# A nanobody interface with CD59 glycoprotein-like

The target is CD59 glycoprotein-like, from Euteleosteomorpha.

Target sequence: MERCQYSDRYRTMKFLVLSLALALVFTTGSSLNCHRCVSRHAGQSCDLIMESCKPGKDACAAAKFTRAPFGQYQKCMAMSDCEMLKRNSYIEMKCCDGDMCNTF

Starting nanobody, numbered sequentially along the chain: DVQLVESGGGLVQPGGSLRLSCAASGDTFSIFLMGWYRQAPGKQRELVATITSKGSINYADSVKGRFTISRDNAKNTVYLQMNSLRPEDTAVYYCNALVRVGGTRLKEYWGQGTLVTVSS

Co-folded model of the target and the binder:
Amino acid sequence: MERCQYSDRYRTMKFLVLSLALALVFTTGSSLNCHRCVSRHAGQSCDLIMESCKPGKDACAAAKFTRAPFGQYQKCMAMSDCEMLKRNSYIEMKCCDGDMCNTF
Amino acid sequence: DVQLVESGGGLVQPGGSLRLSCAASGDTFSIFLMGWYRQAPGKQRELVATITSKGSINYADSVKGRFTISRDNAKNTVYLQMNSLRPEDTAVYYCNALVRVGGTRLKEYWGQGTLVTVSS
């Protein structure tokens, strides 16, 4: 009697934990959206475009180059790559992880 | 098409508060992002704040900690609560919406603007 009740409760808790874990995995599949613009020279305009980030790109980047031809870009990027590029003195770089956060 | 109507502008003393509203109508289920821009006399229009349909928020540095953007999805309305107002906040405030029109393409819509004057 007690062992059957204990085993049923333990099995029920295992199913609840497994269901919750599966739900969390399912919900973590959502992608980040970022502004998308690549300008190779200062003063070039872009069309209004968004990028849905592919797996592995968990940040939005906005970069301005302080050397000629003074290009700039806004796009999805891995946060680690974005932070590494931030170390360059010729790049004014913003790295963020909110939807459409990569505004200048 | 989307139509945007701002309200809530006016004259306020420095240190005061105002709340701006922007009501969206028309094909509003495709709205991806709404926000506020402002243009002071003789200056270029500048971003103030944005909020996405998922609720992600971005502010210009000049207004962080003083302004708050929020959204009422049921009313398709965004609000800008402006606290601790300064004379340099004087501008015409424009509501803006980015609407998803296919794939990755966005279309931009603007309101007519509402004047905010901060003056002692």

All structures and binding effects described here come from computational prediction, and none from experiment.

## The CDR loops and target Leu48, Met50 and Met100

The first mutant of the nanobody combines Thr52→Phe, Leu98→Phe and Glu108→Pro, and is predicted to bind far worse than the starting design. Originally, Thr52 in CDR2 rests against target Asp99 and Met100. In CDR3, Leu98 grazes target His35 and Leu48, and Glu108 lies against that same leucine. The mutant has no reliable modelled pose, so crowding by the new rings is only a possibility.

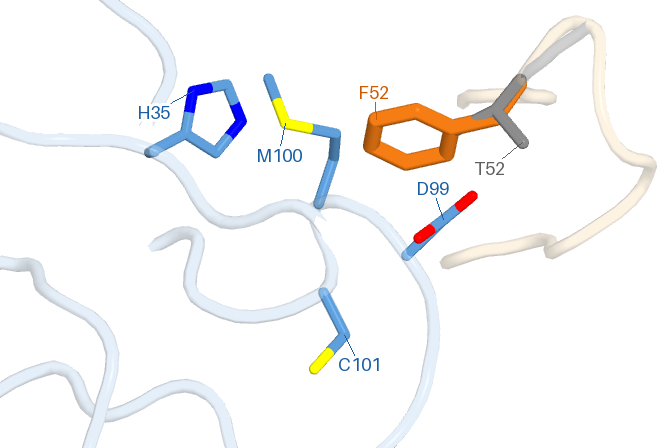
Thr52→Phe overlaid on the earlier pose near target Asp99 and Met100, with the old side chain gray, the new one orange and target residues blue. Dashes in these pictures mark polar contacts in a single prediction; the description keeps to bonds found in a majority of the models.

With Leu98→Gln and Thr104→Asp, predicted affinity falls sharply. Thr104 in CDR3 normally packs against target Met50 and shares a backbone hydrogen bond with it. Both substitutions increase polarity beside greasy target residues, but the complex is too uncertain to show which matters. The starting design remains the running best.

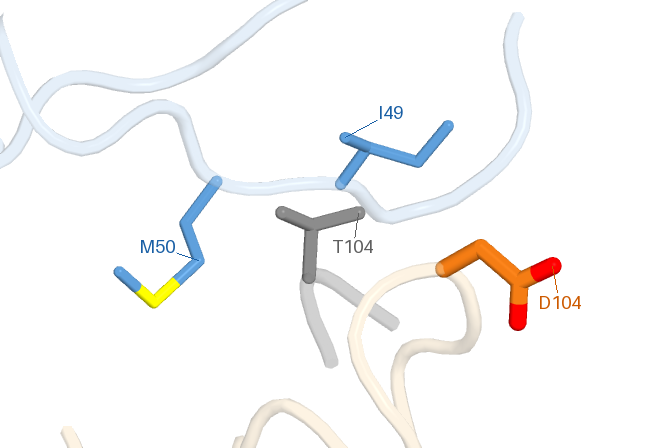
Thr104→Asp overlaid on the earlier pose beside target Ile49 and Met50.

Pairing Thr104→Leu with Glu108→Gln is predicted to be strongly deleterious. Leucine might seem a natural partner for target Met50, and glutamine keeps the shape of the glutamate beside target Leu48. Yet no convincing pose emerges, and the original contacts do not explain why.

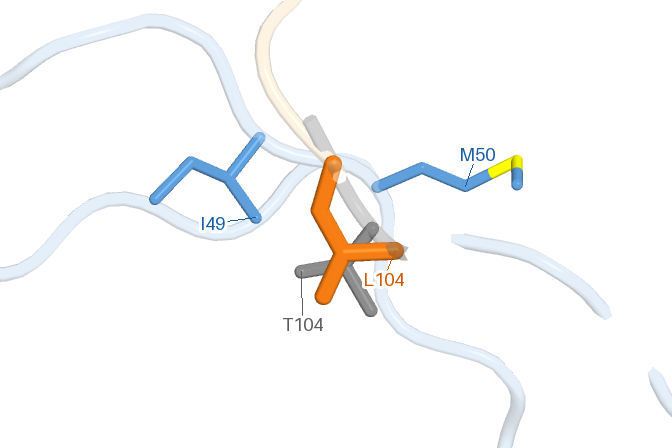
Thr104→Leu beside target Ile49 and Met50.

The mutant carrying Leu33→Pro and Arg100→Ser is predicted to bind much worse. Leu33 in CDR1 originally contacts target Met100, while Arg100 in CDR3 only brushes target Met50. Proline restricts the backbone and removes an amide hydrogen, so it may distort CDR1, although there is no dependable pose in which to check.

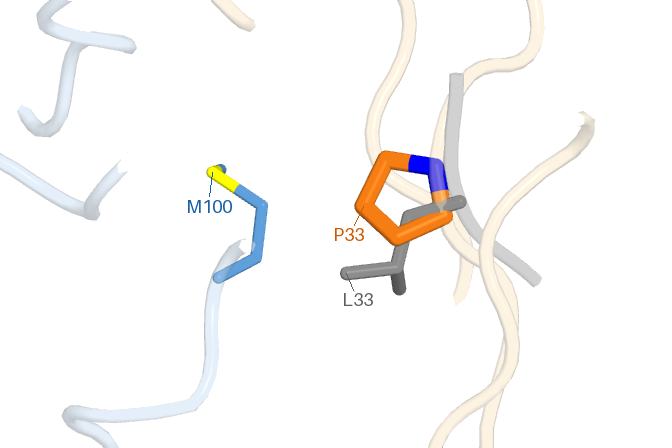
Leu33→Pro beside target Met100.

Next come Phe32→Leu, Thr52→Ser and Leu98→Arg, and predicted affinity rises greatly. Phe32 in CDR1 touches target Asn33, Met50 and Met100, whereas leucine keeps only Met50. Ser52 gives up target Met100 but forms a hydrogen bond to target Asp99. Arg98 turns a glancing contact into packing against target His35 and Leu48, and hydrogen-bonds to the histidine.

Nearby, binder Ser56 gains contact with target Gly98 and binder Leu106 with target Ile49, while binder Leu33 and Thr104 lose their packing on the methionines. The new hydrogen bonds plausibly outweigh these losses, though no substitution can be credited alone. All three are carried forward in the new running best.

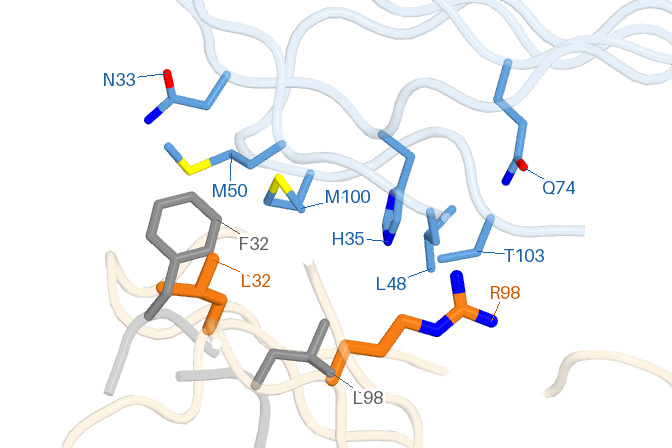
Phe32→Leu and Leu98→Arg among target Asn33, His35, Leu48, Met50 and Met100.

Adding Leu32→Glu and Asn58→Glu is predicted to improve binding. Glu32 lies against target Met50 as leucine does. In CDR2, Asn58 scarcely reaches target Cys101 in the running best, whereas the longer Glu58 packs against it. That extra reach may explain the gain, and this mutant becomes the running best with both glutamates retained.

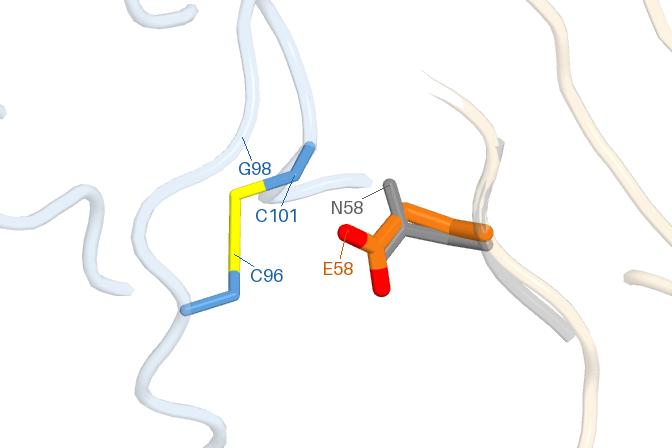
Asn58→Glu near target Cys96, Gly98 and Cys101.

## The Asp99 loop and the Asp47–Met50 edge

Ser56→Asp together with Leu106→Ser is predicted to impair binding severely. Ser56 in CDR2 sits against target Gly98 and Asp99 and hydrogen-bonds to the Asp99 backbone. Leu106 in CDR3 covers target Leu48, Ile49 and Met50 and pairs with the Leu48 backbone. The mutant cannot be placed with confidence. Aspartate may be repelled by the acidic loop, and serine would leave the hydrophobic patch poorly covered.

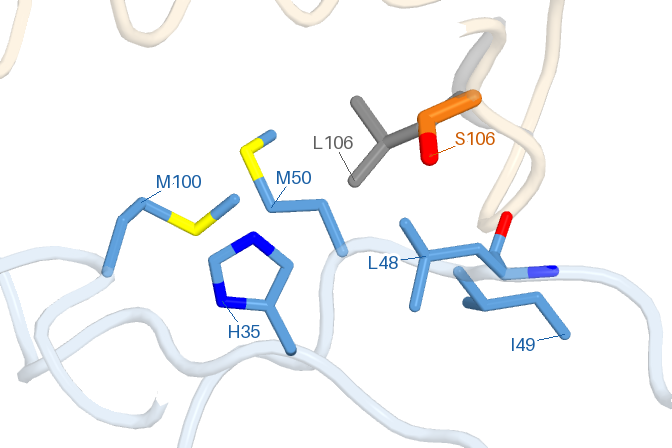
Leu106→Ser overlaid on the earlier pose near target Leu48, Ile49 and Met50.

For Ser52→Lys, Lys54→Asn and Ser56→Lys, predicted affinity is far lower. All three original CDR2 residues touch target Asp99. Although lysines complement its charge, the model finds no trustworthy pose, perhaps because long side chains cannot fit where the serines make close hydrogen bonds.

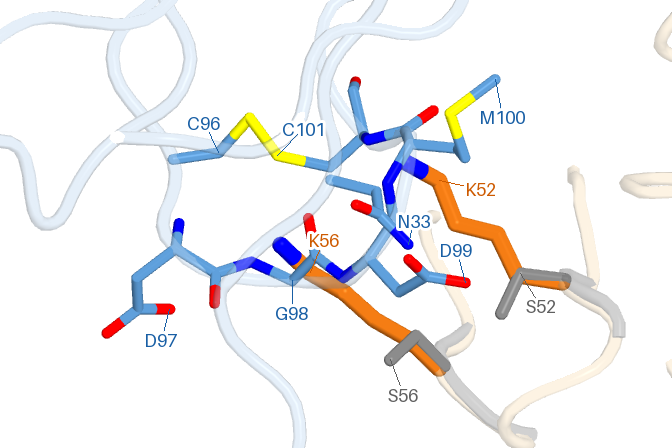
Ser52→Lys and Ser56→Lys overlaid on the earlier pose near target Asp97, Gly98 and Asp99.

A mutant with Lys54→Gln, Arg105→Pro and Leu106→Phe is predicted to bind far worse. It removes the positive charge beside target Asp99 and the salt bridge from Arg105 in CDR3 to target Asp47. Proline and the bulkier phenylalanine could also disturb backbone pairing with target Leu48, but no reliable pose is available to separate these effects.

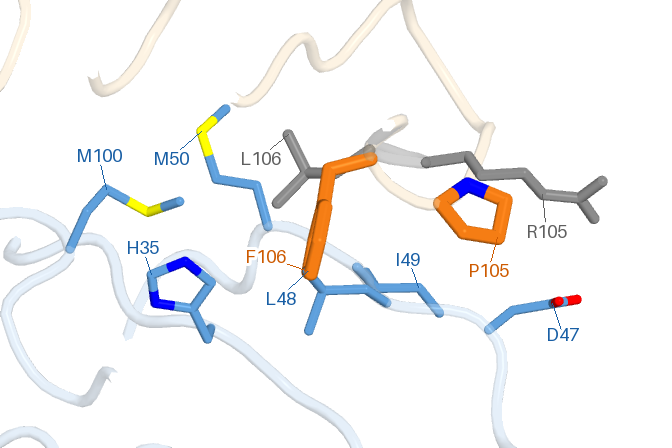
Leu106→Phe and Arg105→Pro overlaid on the earlier pose near target Asp47, Leu48 and Met50.

The combination Glu32→Leu, Thr104→Asp and Lys107→Arg is predicted to be neutral, and the running best stands. Leu32 still touches target Met50, while Asp104 keeps the backbone hydrogen bond to that methionine and also packs against it. Neither residue at binder position 107 makes a lasting target contact. Aspartate at 104 is therefore tolerated here, so its earlier showing may reflect the accompanying Leu98→Gln or the different background.

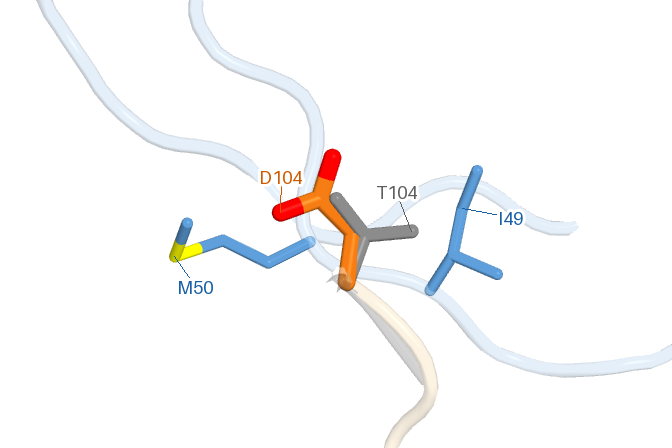
Thr104→Asp beside target Ile49 and Met50.

## Target His35 and the Lys94–Thr103 segment

Predicted affinity falls with Ser56→Gln and Arg98→Asn. Gln56 still lies against target Gly98 and Asp99 but lacks serine's hydrogen bond to the backbone. Asn98 preserves the hydrogen bond to target His35, yet loses arginine's packing on His35 and Leu48. Either loss could account for the decline.

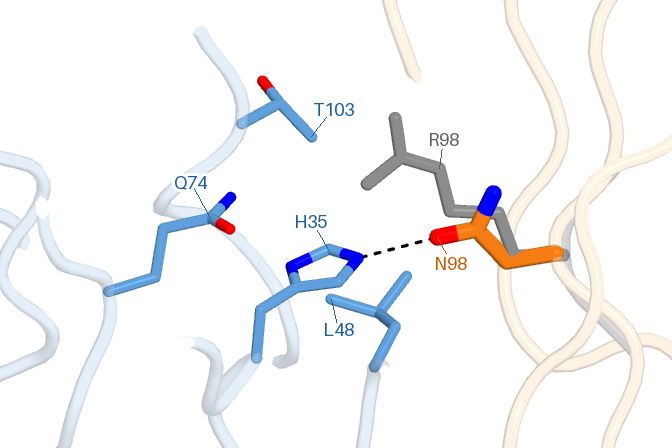
Arg98→Asn near target His35 and Leu48.

Glu32→Leu, Ser52→Gly and Arg98→Ser together are predicted to be deleterious. Gly52 has no hydroxyl to offer target Asp99 and makes no steady contact, and binder Ser56 also loses its packing there. Ser98 hydrogen-bonds to target His35 without arginine's packing. There are gains: binder Leu32 and Leu33 reach target Met100, binder Tyr37 hydrogen-bonds to target Thr103, and binder Lys54 forms a salt bridge with target Asp99. These apparently do not compensate.

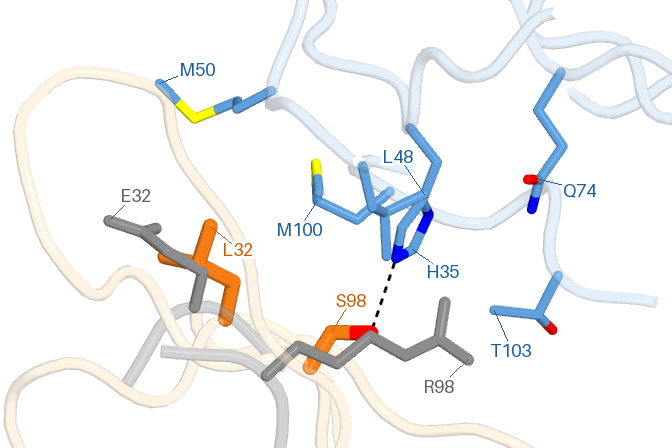
Arg98→Ser and Glu32→Leu near target His35, Leu48, Met50 and Met100.

With Ser56→Leu, Glu58→Asp and Arg105→Thr, predicted affinity drops steeply. Leu56 packs on the target loop but cannot supply serine's hydrogen bond. The shorter Asp58 trades contact with target Cys101 for a salt bridge to target Lys94. Thr105 loses the bridge to target Asp47 and merely skims target Leu48. A new ion pair does not appear to repay the interactions surrendered.

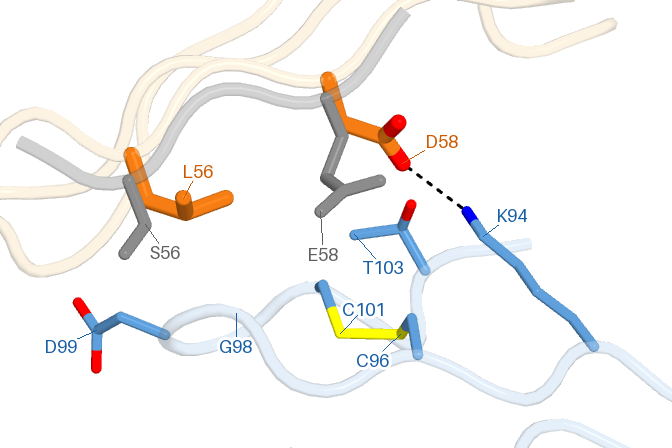
Ser56→Leu and Glu58→Asp near target Lys94, Gly98, Asp99 and Cys101.

The mutant bearing Glu58→Asn, Arg98→Ile and Thr104→Glu is predicted to bind worse. Asn58 only grazes target Lys94 and Cys101. Ile98 packs against target His35 and Leu48 but has no side-chain hydrogen bond to give. Glu104 retains the backbone pairing with target Met50, and binder Leu33 regains target Met100. Read alongside Asn98 and Ser98, this suggests that arginine is useful because it both packs and hydrogen-bonds.

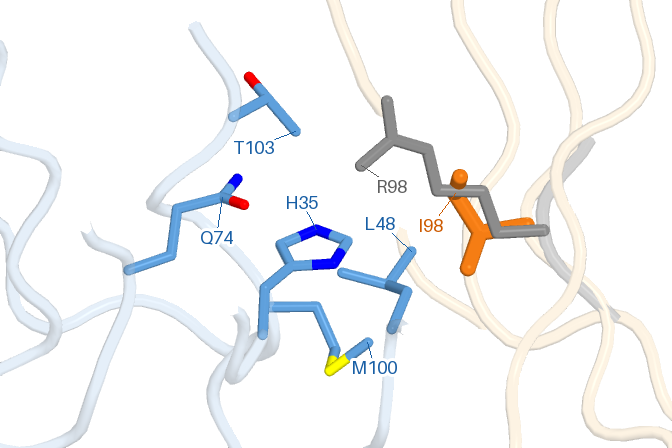
Arg98→Ile near target His35 and Leu48.

## Target Asp47, Asp97 and Asp99

Introducing Lys54→His and Arg105→His is predicted to impair binding. His54 keeps contact with target Asp99 and adds a hydrogen bond, while His105 touches target Asp47 without arginine's salt bridge. Histidine is mostly uncharged at neutral pH, so weaker attraction to these aspartates is a reasonable explanation.

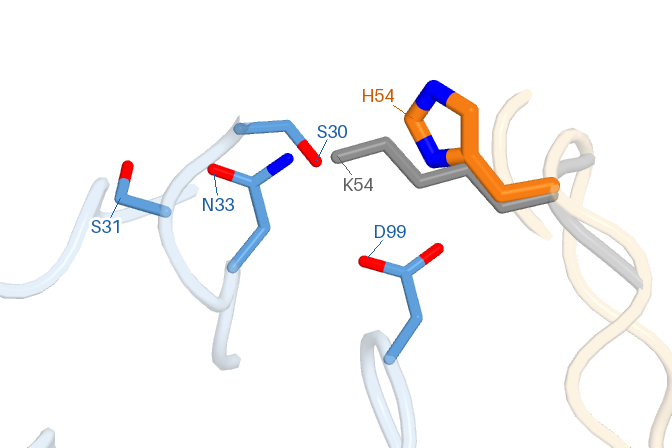
Lys54→His near target Ser31, Asn33 and Asp99.

For Lys54→Leu, Arg100→Tyr and Thr104→Ile, predicted affinity is much lower. Leucine replaces the positive charge next to target Asp99 with hydrocarbon. The other substitutions alter residues beside target Met50, which Arg100 touches lightly and Thr104 binds through the backbone. The resulting pose is too uncertain to assign a cause.

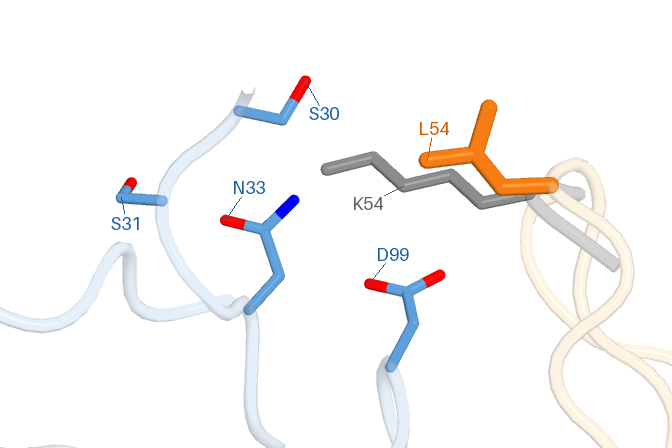
Lys54→Leu overlaid on the earlier pose near target Ser31, Asn33 and Asp99.

Thr50→Asn, Ser56→Arg and Glu58→Gln give a mutant predicted to bind worse. Position 50 in CDR2 makes only faint contact with target Thr103, before and after. Arg56 forms a salt bridge to target Asp97 and stays against target Gly98, but loses the packing and hydrogen bond at target Asp99. Gln58 only brushes target Lys94, Cys101 and Thr103. Close fit to this loop seems to matter more than an added charge pair.

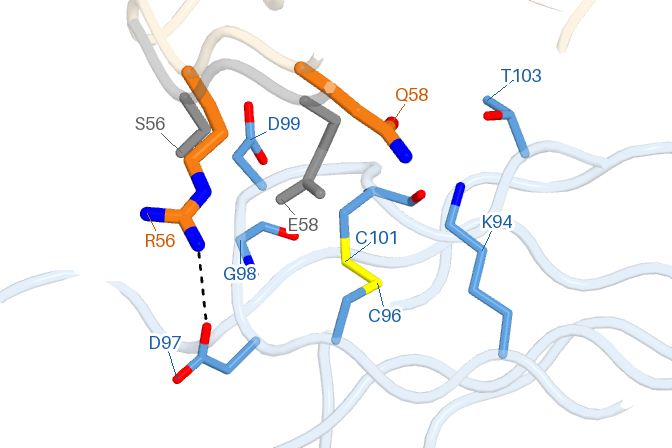
Ser56→Arg and Glu58→Gln near target Asp97, Gly98, Asp99 and Cys101.

Ser52→His, Lys54→His and Ser56→Tyr are jointly predicted to be strongly deleterious. Rings replace the lysine and both hydrogen-bonding serines around target Asp99, and no credible pose results. As with the lysines at binder positions 52 and 56, crowding is a likely but unconfirmed reason.

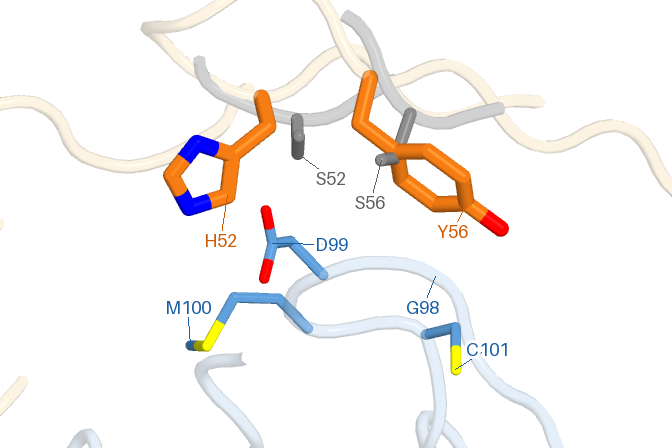
Ser56→Tyr and Ser52→His overlaid on the earlier pose near target Gly98, Asp99 and Met100.

## What the target wants from a binder

The best design overall differs from the start by Phe32→Glu, Thr52→Ser, Asn58→Glu and Leu98→Arg. It is predicted to bind far better, with a confidently modelled interface.

Its sequence is: DVQLVESGGGLVQPGGSLRLSCAASGDTFSIELMGWYRQAPGKQRELVATISSKGSIEYADSVKGRFTISRDNAKNTVYLQMNSLRPEDTAVYYCNARVRVGGTRLKEYWGQGTLVTVSS

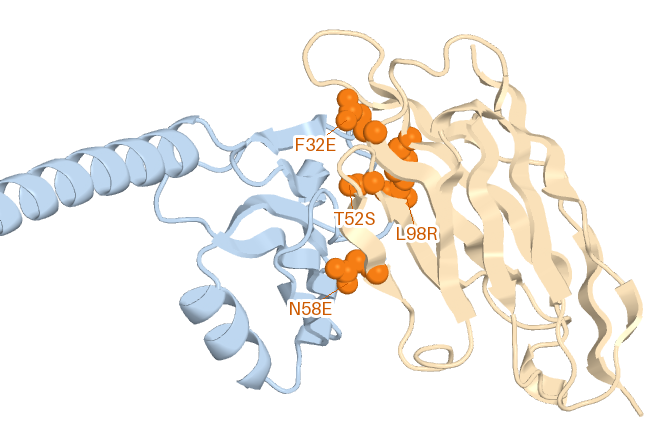
The whole final complex, with the target pale blue, the binder pale orange and side chains that differ from the start as orange spheres.

Because every mutant changes several residues, individual preferences are inferences. In CDR2, the predictions favor small hydroxyl side chains at 52 and 56, hydrogen-bonding to the Asp99 region of the target. They also favor lysine at 54 beside that aspartate, and glutamate at 58 reaching target Cys101.

In CDR3, they favor arginine at 98 to pack against target His35 and Leu48 and hydrogen-bond to the histidine, arginine at 105 for target Asp47, and leucine at 106 over target Leu48, Ile49 and Met50. The backbones of binder residues 104 and 106 pair with target Met50 and Leu48. Position 104 appears to accept threonine or aspartate, and position 32 in CDR1 either glutamate or leucine.

The predictions argue against bulky residues at binder positions 52 and 56, loss of positive charge at 54 or 105, leucine or isoleucine at 104, and prolines in the contacting loops. They also discourage giving up close hydrogen bonds and packing for a new salt bridge.